# Shaping a helical minibinder against a barstar family protein

The starting design is a helical minibinder of 76 residues, set against a barstar family protein from Actinomycetes.

Target sequence: MTSSLSLMRASSTLELLVLERDPKAVSEAVVGWVESGLVVRVVRGRKMRTLQATFDEVAASLQFPWYFGENMDAFDDCMADLGWLPPRSGYVIVITDPGEVLADAGADVLGWLVDSLTRACEEWARPVVRGEWWDRPAVPFHVVLQPAPGDAAMVTQRWAGAGASVLPFPG

Starting binder sequence: QDVMENLAAFLLSNPLDSKKRREILRIARPAKERFPGRVSSEDLESVFRDVFADLDGMSIEEFAREFARRLEEVAA

This is the structural model for those sequences.
């Protein structure tokens, strides 16, 4: 049902994928995605209500290094780098309770987060093909939104209003 | 301490835009695997710092070429 196939395709266009399933079903899907070689990290929207809290939760889950400067530019830099977290088949970031993300911040801050994730997605989709030992292929980079029950419509509207392309998770 | 963390911290202490910093680190990160057992972390860090110090105004490609050249000499 919640197949990994779409998550293993690189794209320069970030589409936030809404996965409206109970937590057990999502946990089972994540296990399957990891078994397919995807690097899956879960960030908890209930722990991301302010900008600083967002930095803390994402840095912990994605293992940002000690030199992370805890500002928007540093966040962009780390999301585009992830050198300490090799991608294998690609990256998947699952955001639980996405309706709570930056809910205590100014309205424009969610727009910044959408832009930051979009820039990261574009960076990862760009292959390095120079015939050198540091070449890399395009890397899949996906963001999955797991809303609380009954919240999918509100989450879709809020994130789309912040500039995101928001789609139902395929299948 | 991880050599890549040391290099990243070194680059952060210099006036360098974040994209260029990321590209330089991406070049350096796979270097030890390219020369297995022939380049120590200390060699990698030393060569990196020397090439960076010599390269005021250098493009990413010029950095990569000189870095690779010096590592090959160390690995020989």
């Amino acid at each position: 049902m919640t197949s990994s196939l779409s998550l293993m395709r690189a794209s320069s266009t970030l589409e936030l994928l809404v996965l409206e399933r109970d937590p057990k079903a999502v946990s089972e899907a994540v296990v399957g995605w990891v078994e397919s070689g995807l690097v899956v990290r879960v960030v908890r929207g209930r722990k991301m209500r302010t900008l600083q809290a967002t930095f803390d939760e994402v840095a912990a889950s994605l293992q940002f290094p000690w030199y992370f400067g805890e500002n928007m530019d540093a966040f962009d830099d780390c999301m585009a780098d992830l050198g300490w977290l090799p991608p294998r088949s690609g990256y998947v970031i699952v955001i639980t309770d996405p309706g709570e993300v930056l809910a205590d911040a100014g309205a424009d801050v969610l727009g910044w987060l959408v832009d930051s994730l979009t820039r990261a997605c574009e960076e990862w989709a760009r292959p390095v093909v120079r015939g050198e030992w540091w070449d890399r292929p395009a890397v899949p980079f996906h963001v999955v939104l797991q809303p609380a029950p009954g919240d999918a419509a509100m989450v879709t509207q809020r994130w789309a209003g912040a500039g995101a392309s928001v789609l139902p998770f395929p299948g | 301490q991880d050599v890549m963390e040391n290099l990243a911290a070194f680059l952060l202490s210099n006036p360098l835009d974040s994209k260029k910093r990321r590209e330089i680190l991406r070049i350096a990160r796979p270097a030890k695997e390219r020369f297995p057992g022939r380049v120590s972390s200390e060699d990698l860090e030393s060569v990196f710092r020397d090439v960076f110090a010599d390269l005021d105004g250098m493009s990413i490609e010029e950095f990569a070429r000189e870095f690779a050249r010096r590592l090959e000499e160390v690995a020989a």

The binder's second helix runs through the middle of the site, presenting Arg21, Arg22, Arg26 and Arg29 to the target's acidic Asp77, Asp81 and Glu123. On one side, the first helix rests against target Trp66 and Tyr67. On the other, the second and fourth helices meet a target loop bearing Trp133 and Trp134.

All structures and outcomes here come from computational prediction, and none is measured. Each variant is built on the best design so far, called the baseline, and compared with it. Swaps always refer to binder residues.

## 1. A9K + R21E

Predicted binding strength for the A9K + R21E variant is far lower than for the baseline. Binder Ala9 sits against target Trp66, and binder Arg21 forms a salt bridge with target Asp77. The variant cannot be placed reliably, so its contacts are unknown. Lysine may crowd the tryptophan, and glutamate may repel the aspartate.

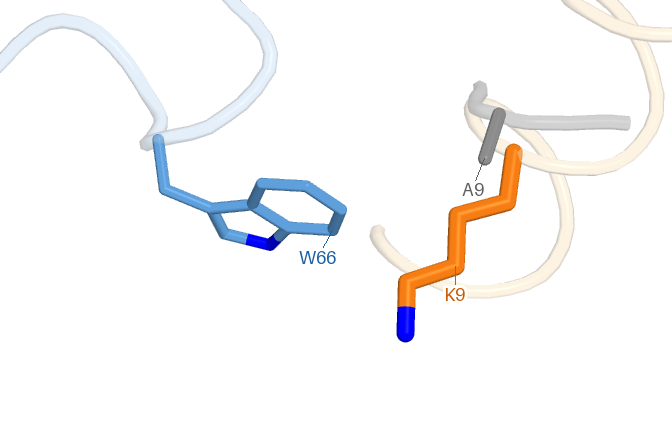
The A9K swap beside target Trp66, with the old side chain in gray, the new one in orange and target residues in blue. Only one of the repeated predictions is pictured each time, with dashes for its possible hydrogen bonds; the text counts only contacts that most of the models share.

## 2. K19L + F67I

With K19L + F67I, the binder is predicted to hold the target less tightly. Removing binder Lys19 takes a positive charge away from target Arg126, which looks helpful on paper. But binder Phe67 leans on target Trp133, and isoleucine may fill that space poorly. No dependable structure emerges to distinguish these effects.

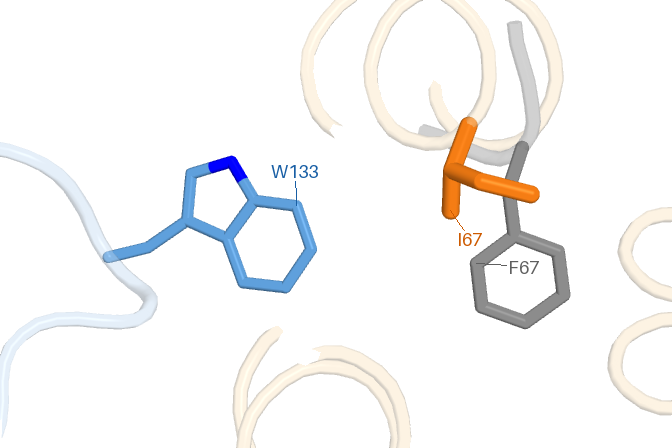
The F67I swap next to target Trp133.

## 3. E5L + R22N

Computed scoring places E5L + R22N far below the baseline. Binder Glu5 touches target Trp66, while binder Arg22 lies across target Asp77, Ala80 and Asp81, pairing its charge with Asp77. Short, neutral asparagine cannot make that salt bridge. This is a plausible cost, though the binding position is uncertain and the leucine may also contribute.

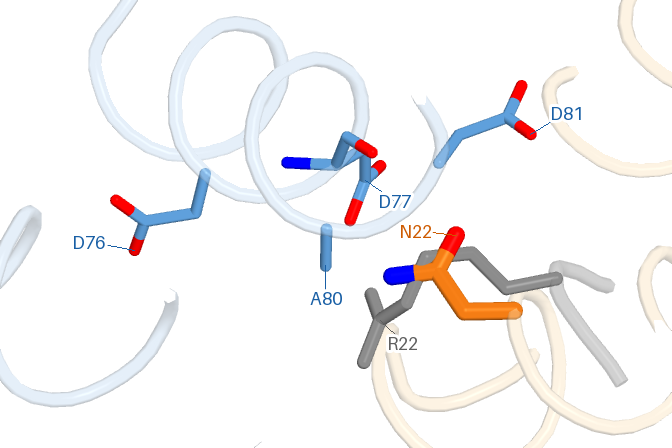
The R22N swap with target Asp76, Asp77, Ala80 and Asp81.

## 4. L25F + R26F

The L25F + R26F variant has a much lower predicted binding strength than the baseline. Binder Leu25 only grazes target Asp81. Binder Arg26, though close to the positive Arg136 of the target, hydrogen-bonds to the backbone of Ala80 and pairs with Glu123. Phenylalanine can do neither, and the rings may be awkward in this polar stretch. The model finds no convincing placement.

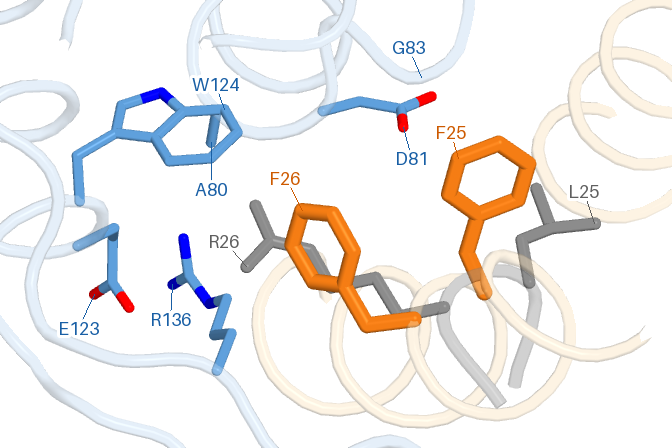
L25F and R26F among target Ala80, Asp81, Gly83, Glu123, Trp124 and Arg136.

## 5. R29Y + R34E

With R29Y + R34E, the modelled binder grips the target less tightly. Binder Arg29 pairs with target Asp81 and rests on Gly83, and binder Arg34 lies against target Trp133. The new contacts are unresolved, but trading these positive side chains for a neutral and a negative one probably suits an acidic surface poorly.

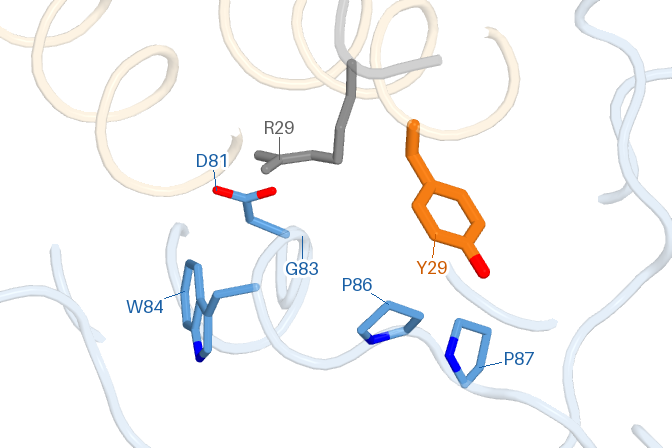
The R29Y swap near target Asp81, Gly83, Trp84, Pro86 and Pro87.

## 6. R26W + A31K

The prediction ranks R26W + A31K far below the baseline. Tryptophan gives up the charge that binder Arg26 offers target Glu123, and lysine adds a long side chain where binder Ala31 just brushes target Trp133. Crowding at either position is conceivable, but there is no trustworthy complex to inspect.

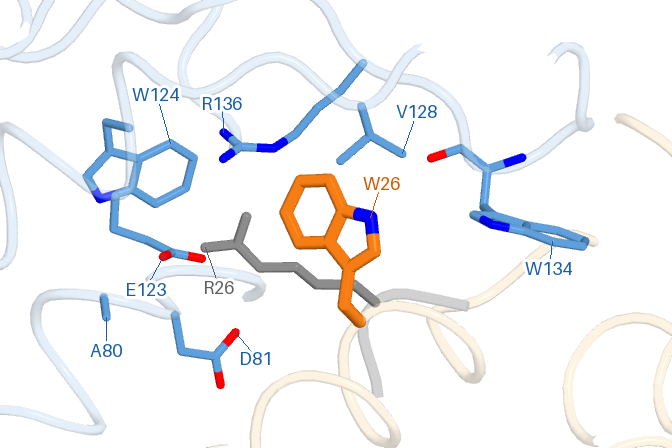
R26W laid onto the earlier design's pose, with target Ala80, Asp81, Glu123, Trp124, Val128, Trp134 and Arg136.

## 7. P30K

Computed binding strength for the P30K variant is far higher than for the baseline. Binder Pro30, in the second helix, sits against target Trp133 and Trp134. Lysine keeps those contacts and adds a hydrogen bond to the backbone of target Asp135. Its carbon chain can lie along aromatic rings while its tip reaches a polar partner, and removing proline may also ease the helix.

The surroundings adjust too. Binder Arg22 gains a salt bridge to target Glu123, binder Ile27 reaches Trp133 and binder Glu61 reaches Trp134, while binder Phe67 loses touch with Trp133. P30K joins the baseline.

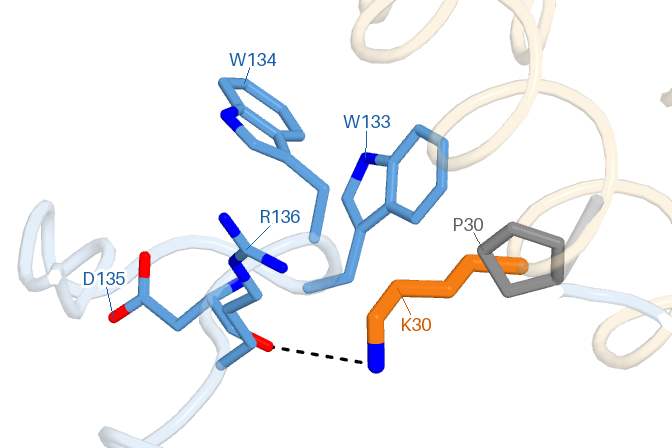
The P30K swap alongside target Trp133, Trp134, Asp135 and Arg136.

## 8. S18D + R26K

With S18D + R26K, the binder is expected to bind much less tightly. Binder Ser18 skims target Asp77, so aspartate there could bring negative charges together. Binder Arg26 now lies against target Arg136, and lysine keeps the charge but loses arginine's flat, stackable end. The variant's position is too uncertain to say which matters.

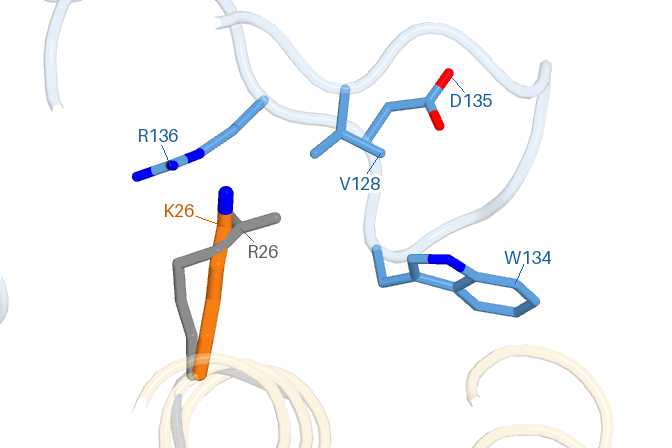
R26K laid onto the earlier design's pose, with target Val128, Trp134, Asp135 and Arg136.

## 9. R22K

Computed scoring puts R22K far below the baseline. Binder Arg22 bridges target Asp77 and Glu123 while touching Ala80 and Asp81. Lysine keeps the Asp77 salt bridge and the Ala80 contact but lets go of Glu123 and Asp81, and binder Ser18 picks up a hydrogen bond to Asp77. Positive charge alone seems insufficient, perhaps because arginine's broad end can engage more of this patch.

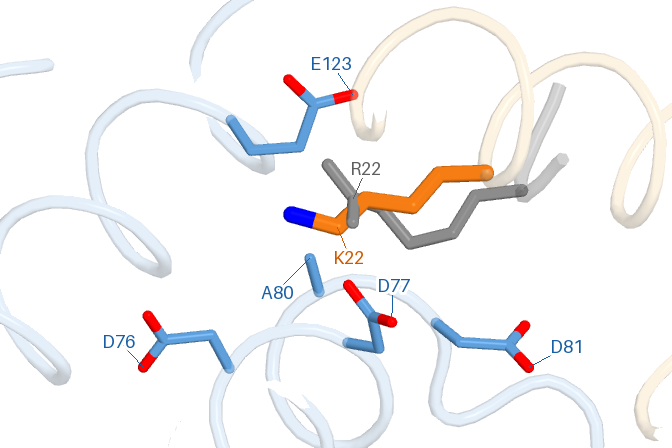
The R22K swap with target Asp76, Asp77, Ala80, Asp81 and Glu123.

## 10. R29Y + R34K

Predicted binding strength for R29Y + R34K falls far short of the baseline. In the baseline, binder Arg29 pairs with target Asp81 and hydrogen-bonds to the backbone of Gly83. Tyrosine abandons both and leans on target Pro86. Binder Lys34 still touches target Trp133, while binder Glu5 slips away from target Trp66. The lost polar bonds at position 29 are the likelier cause, although that swap is never tested alone.

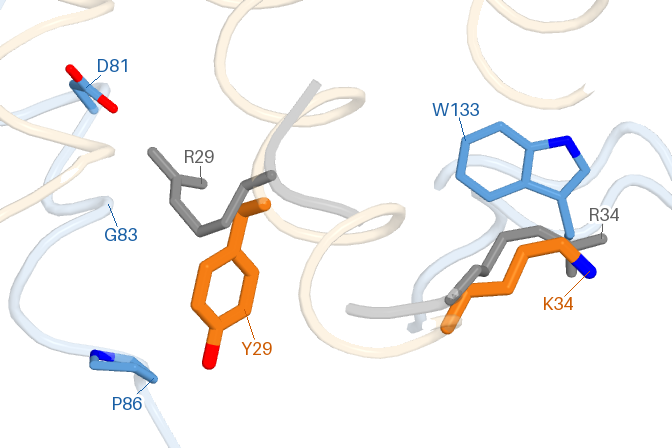
R29Y and R34K with target Asp81, Gly83, Pro86 and Trp133.

## 11. R22V

With R22V, the binder is predicted to bind less tightly. Valine stays against target Asp77, Ala80 and Asp81 but forfeits arginine's salt bridges. Elsewhere, binder Ser18 hydrogen-bonds to Asp77, binder Arg26 meets target Trp124, and binder Glu61 settles against target Arg130. Arginine again seems the better match, though the contacts do not clearly explain why neutral valine costs less than lysine.

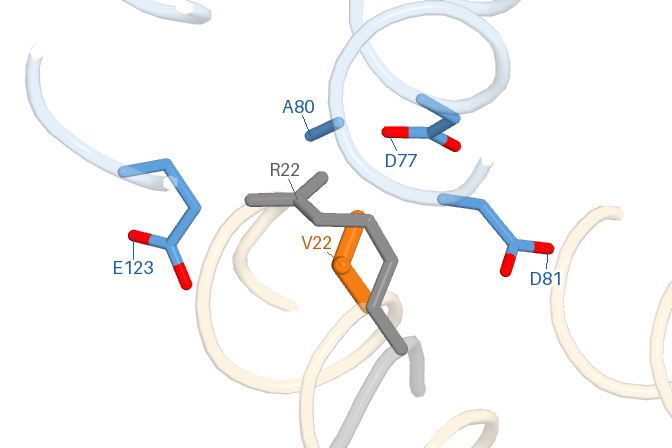
The R22V swap facing target Asp77, Ala80, Asp81 and Glu123.

## 12. R26H

The prediction places R26H about level with the baseline. Histidine keeps the contact with target Arg136, eases the meeting of like charges and hydrogen-bonds to the backbone of target Trp134. Meanwhile, binder Arg22 loses its salt bridge to target Glu123. These changes may cancel, and the baseline keeps Arg26.

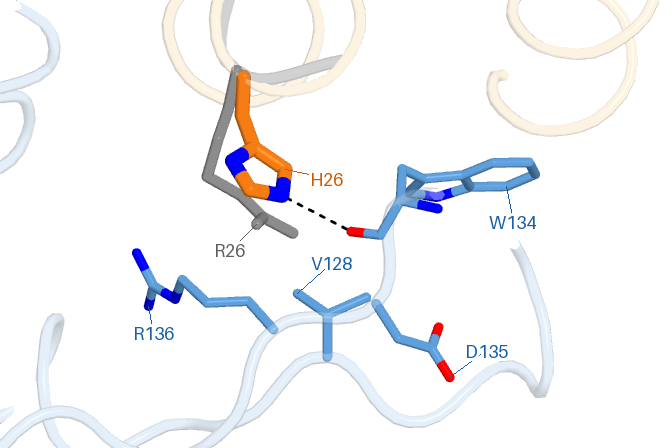
The R26H swap beside target Val128, Trp134, Asp135 and Arg136.

## 13. L12I + R34F

Modelled binding strength for the L12I + R34F variant is lower than for the baseline. Binder Ile12 touches target Tyr67 and binder Phe34 touches target Trp133, as their predecessors do. Binder Glu23 gains a salt bridge with target Arg126, while binder Arg26 meets target Glu123 and comes close to that same positive Arg126. These mixed changes give no clear reason for the drop.

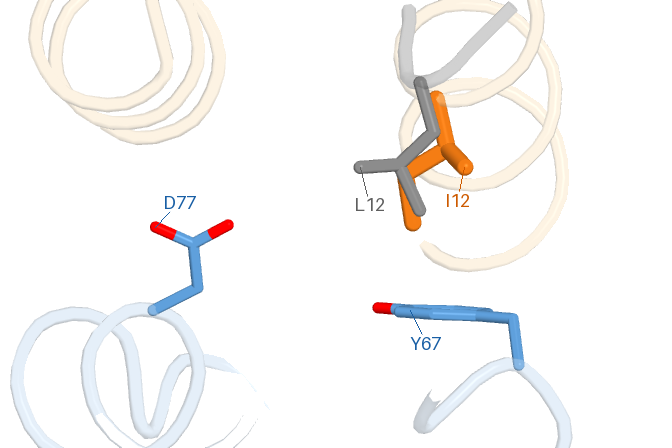
The L12I swap with target Tyr67 and Asp77.

## 14. R26E

With R26E, the binder's predicted hold on the target is much weaker. Glutamate might look like a natural partner for target Arg136, which binder Arg26 lies against, yet the variant has no reliable placement. Target Glu123 and Asp135 are also nearby, so the wider neighbourhood may disfavor a negative charge.

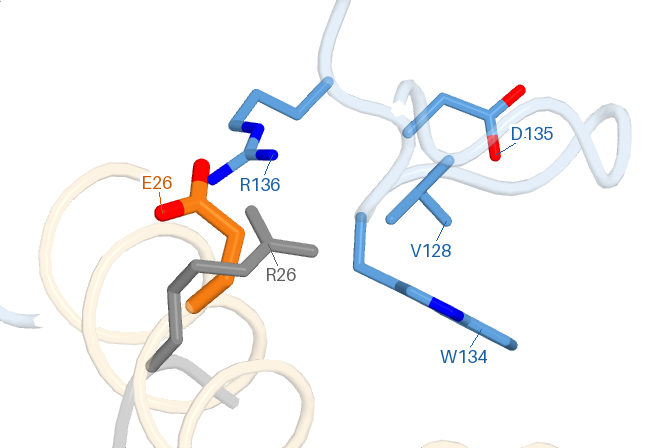
The R26E swap near target Val128, Trp134, Asp135 and Arg136.

## 15. R34L + E61V

Computed scoring places R34L + E61V above the baseline. Leucine takes over binder Arg34's contact with target Trp133. In the fourth helix, valine keeps binder Glu61's contact with target Trp134, giving up a salt bridge with Arg130 but also a like-charge encounter with Glu132. Binder Glu23 now pairs with Arg130 and hydrogen-bonds to Trp134.

Nonpolar side chains plausibly suit the tryptophans, with Glu23 taking on the charge pairing. Neither swap can be credited alone, and both enter the baseline.

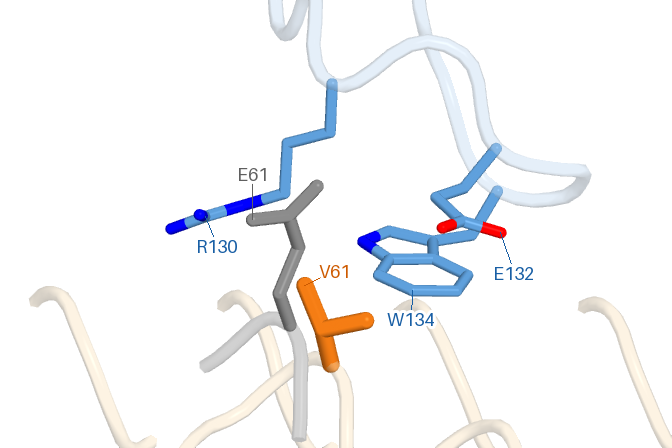
The E61V swap with target Arg130, Glu132 and Trp134.

## 16. A8L + E23D

Predicted binding strength for the A8L + E23D variant is far below the baseline's. Binder Ala8 rests on target Tyr67, where leucine may be too large. Aspartate keeps binder Glu23's charge but is one carbon shorter, and may fail to reach target Arg130 and Trp134. Without a credible structure, both remain guesses.

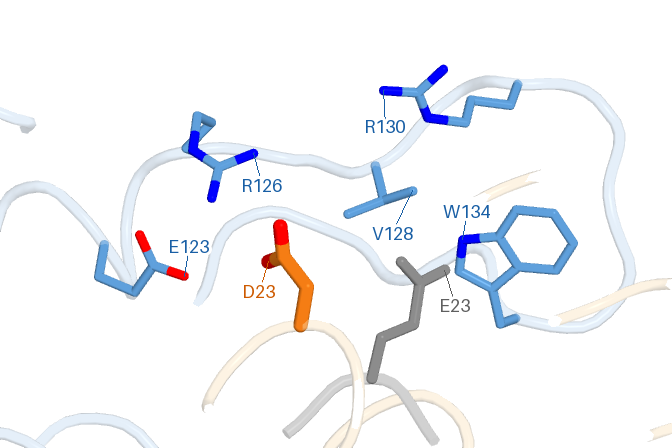
The E23D swap among target Glu123, Arg126, Val128, Arg130 and Trp134.

## 17. A31G + G57K

With A31G + G57K, the binder is predicted to bind more tightly. Binder Ala31 lies against target Trp133 in the baseline, and glycine only just reaches it. Position 57, in a binder loop, makes no lasting target contact as either glycine or lysine. Binder Glu23 loses some close contact with target Arg130 but keeps their salt bridge. The contacts do not account for the gain, and both swaps are kept.

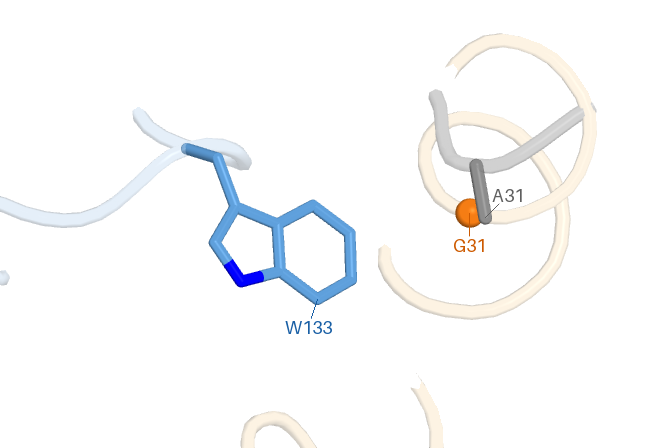
The A31G swap next to target Trp133.

## What this target wants

The best design carries P30K, A31G, R34L, G57K and E61V. Its modelled interface is confident, and its predicted binding is far stronger than the starting design's.

Final binder sequence: QDVMENLAAFLLSNPLDSKKRREILRIARKGKELFPGRVSSEDLESVFRDVFADLDKMSIVEFAREFARRLEEVAA

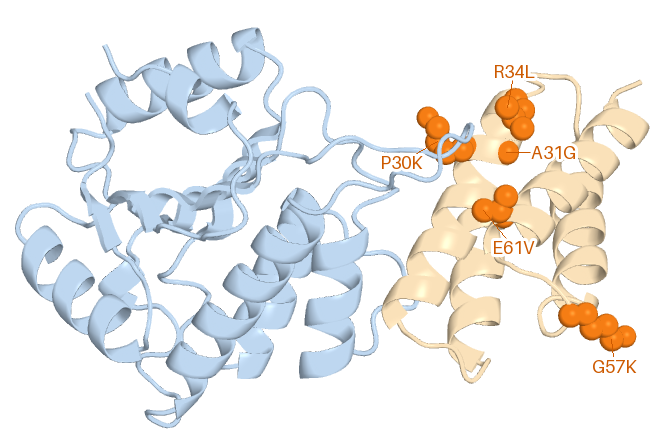
The whole final complex, with the target in pale blue, the binder in pale orange and side chains that differ from the start as orange spheres.

The predictions favor arginines facing the target's acidic patch: binder Arg21 with Asp77, Arg22 with Asp77 and Glu123, and Arg29 with Asp81. The evidence is clearest at position 22, where lysine and valine each fall short on their own. Position 26 appears to want a hydrogen-bond donor, either arginine or histidine, and the final Arg26 bonds to the backbone of target Trp134 and Asp135.

Around target Trp133 and Trp134, they favor a largely nonpolar cradle of binder Ile27, Leu34, Val61, Ala64 and Ala68, together with the long chain of Lys30, the clearest single gain. Charge pairs line its rim, binder Glu23 with target Arg130 and binder Arg65 with target Glu132. Across the site, binder Glu5, Ala8, Ala9 and Leu12 cover target Trp66 and Tyr67.

The predictions argue most directly against proline at position 30, glutamate at 26 and replacing Arg22. More tentatively, since these swaps come in pairs, they discourage acids at 18 and 21, large aromatics at 26 and 29, a shorter acid at 23, and extra bulk at 8 and 9.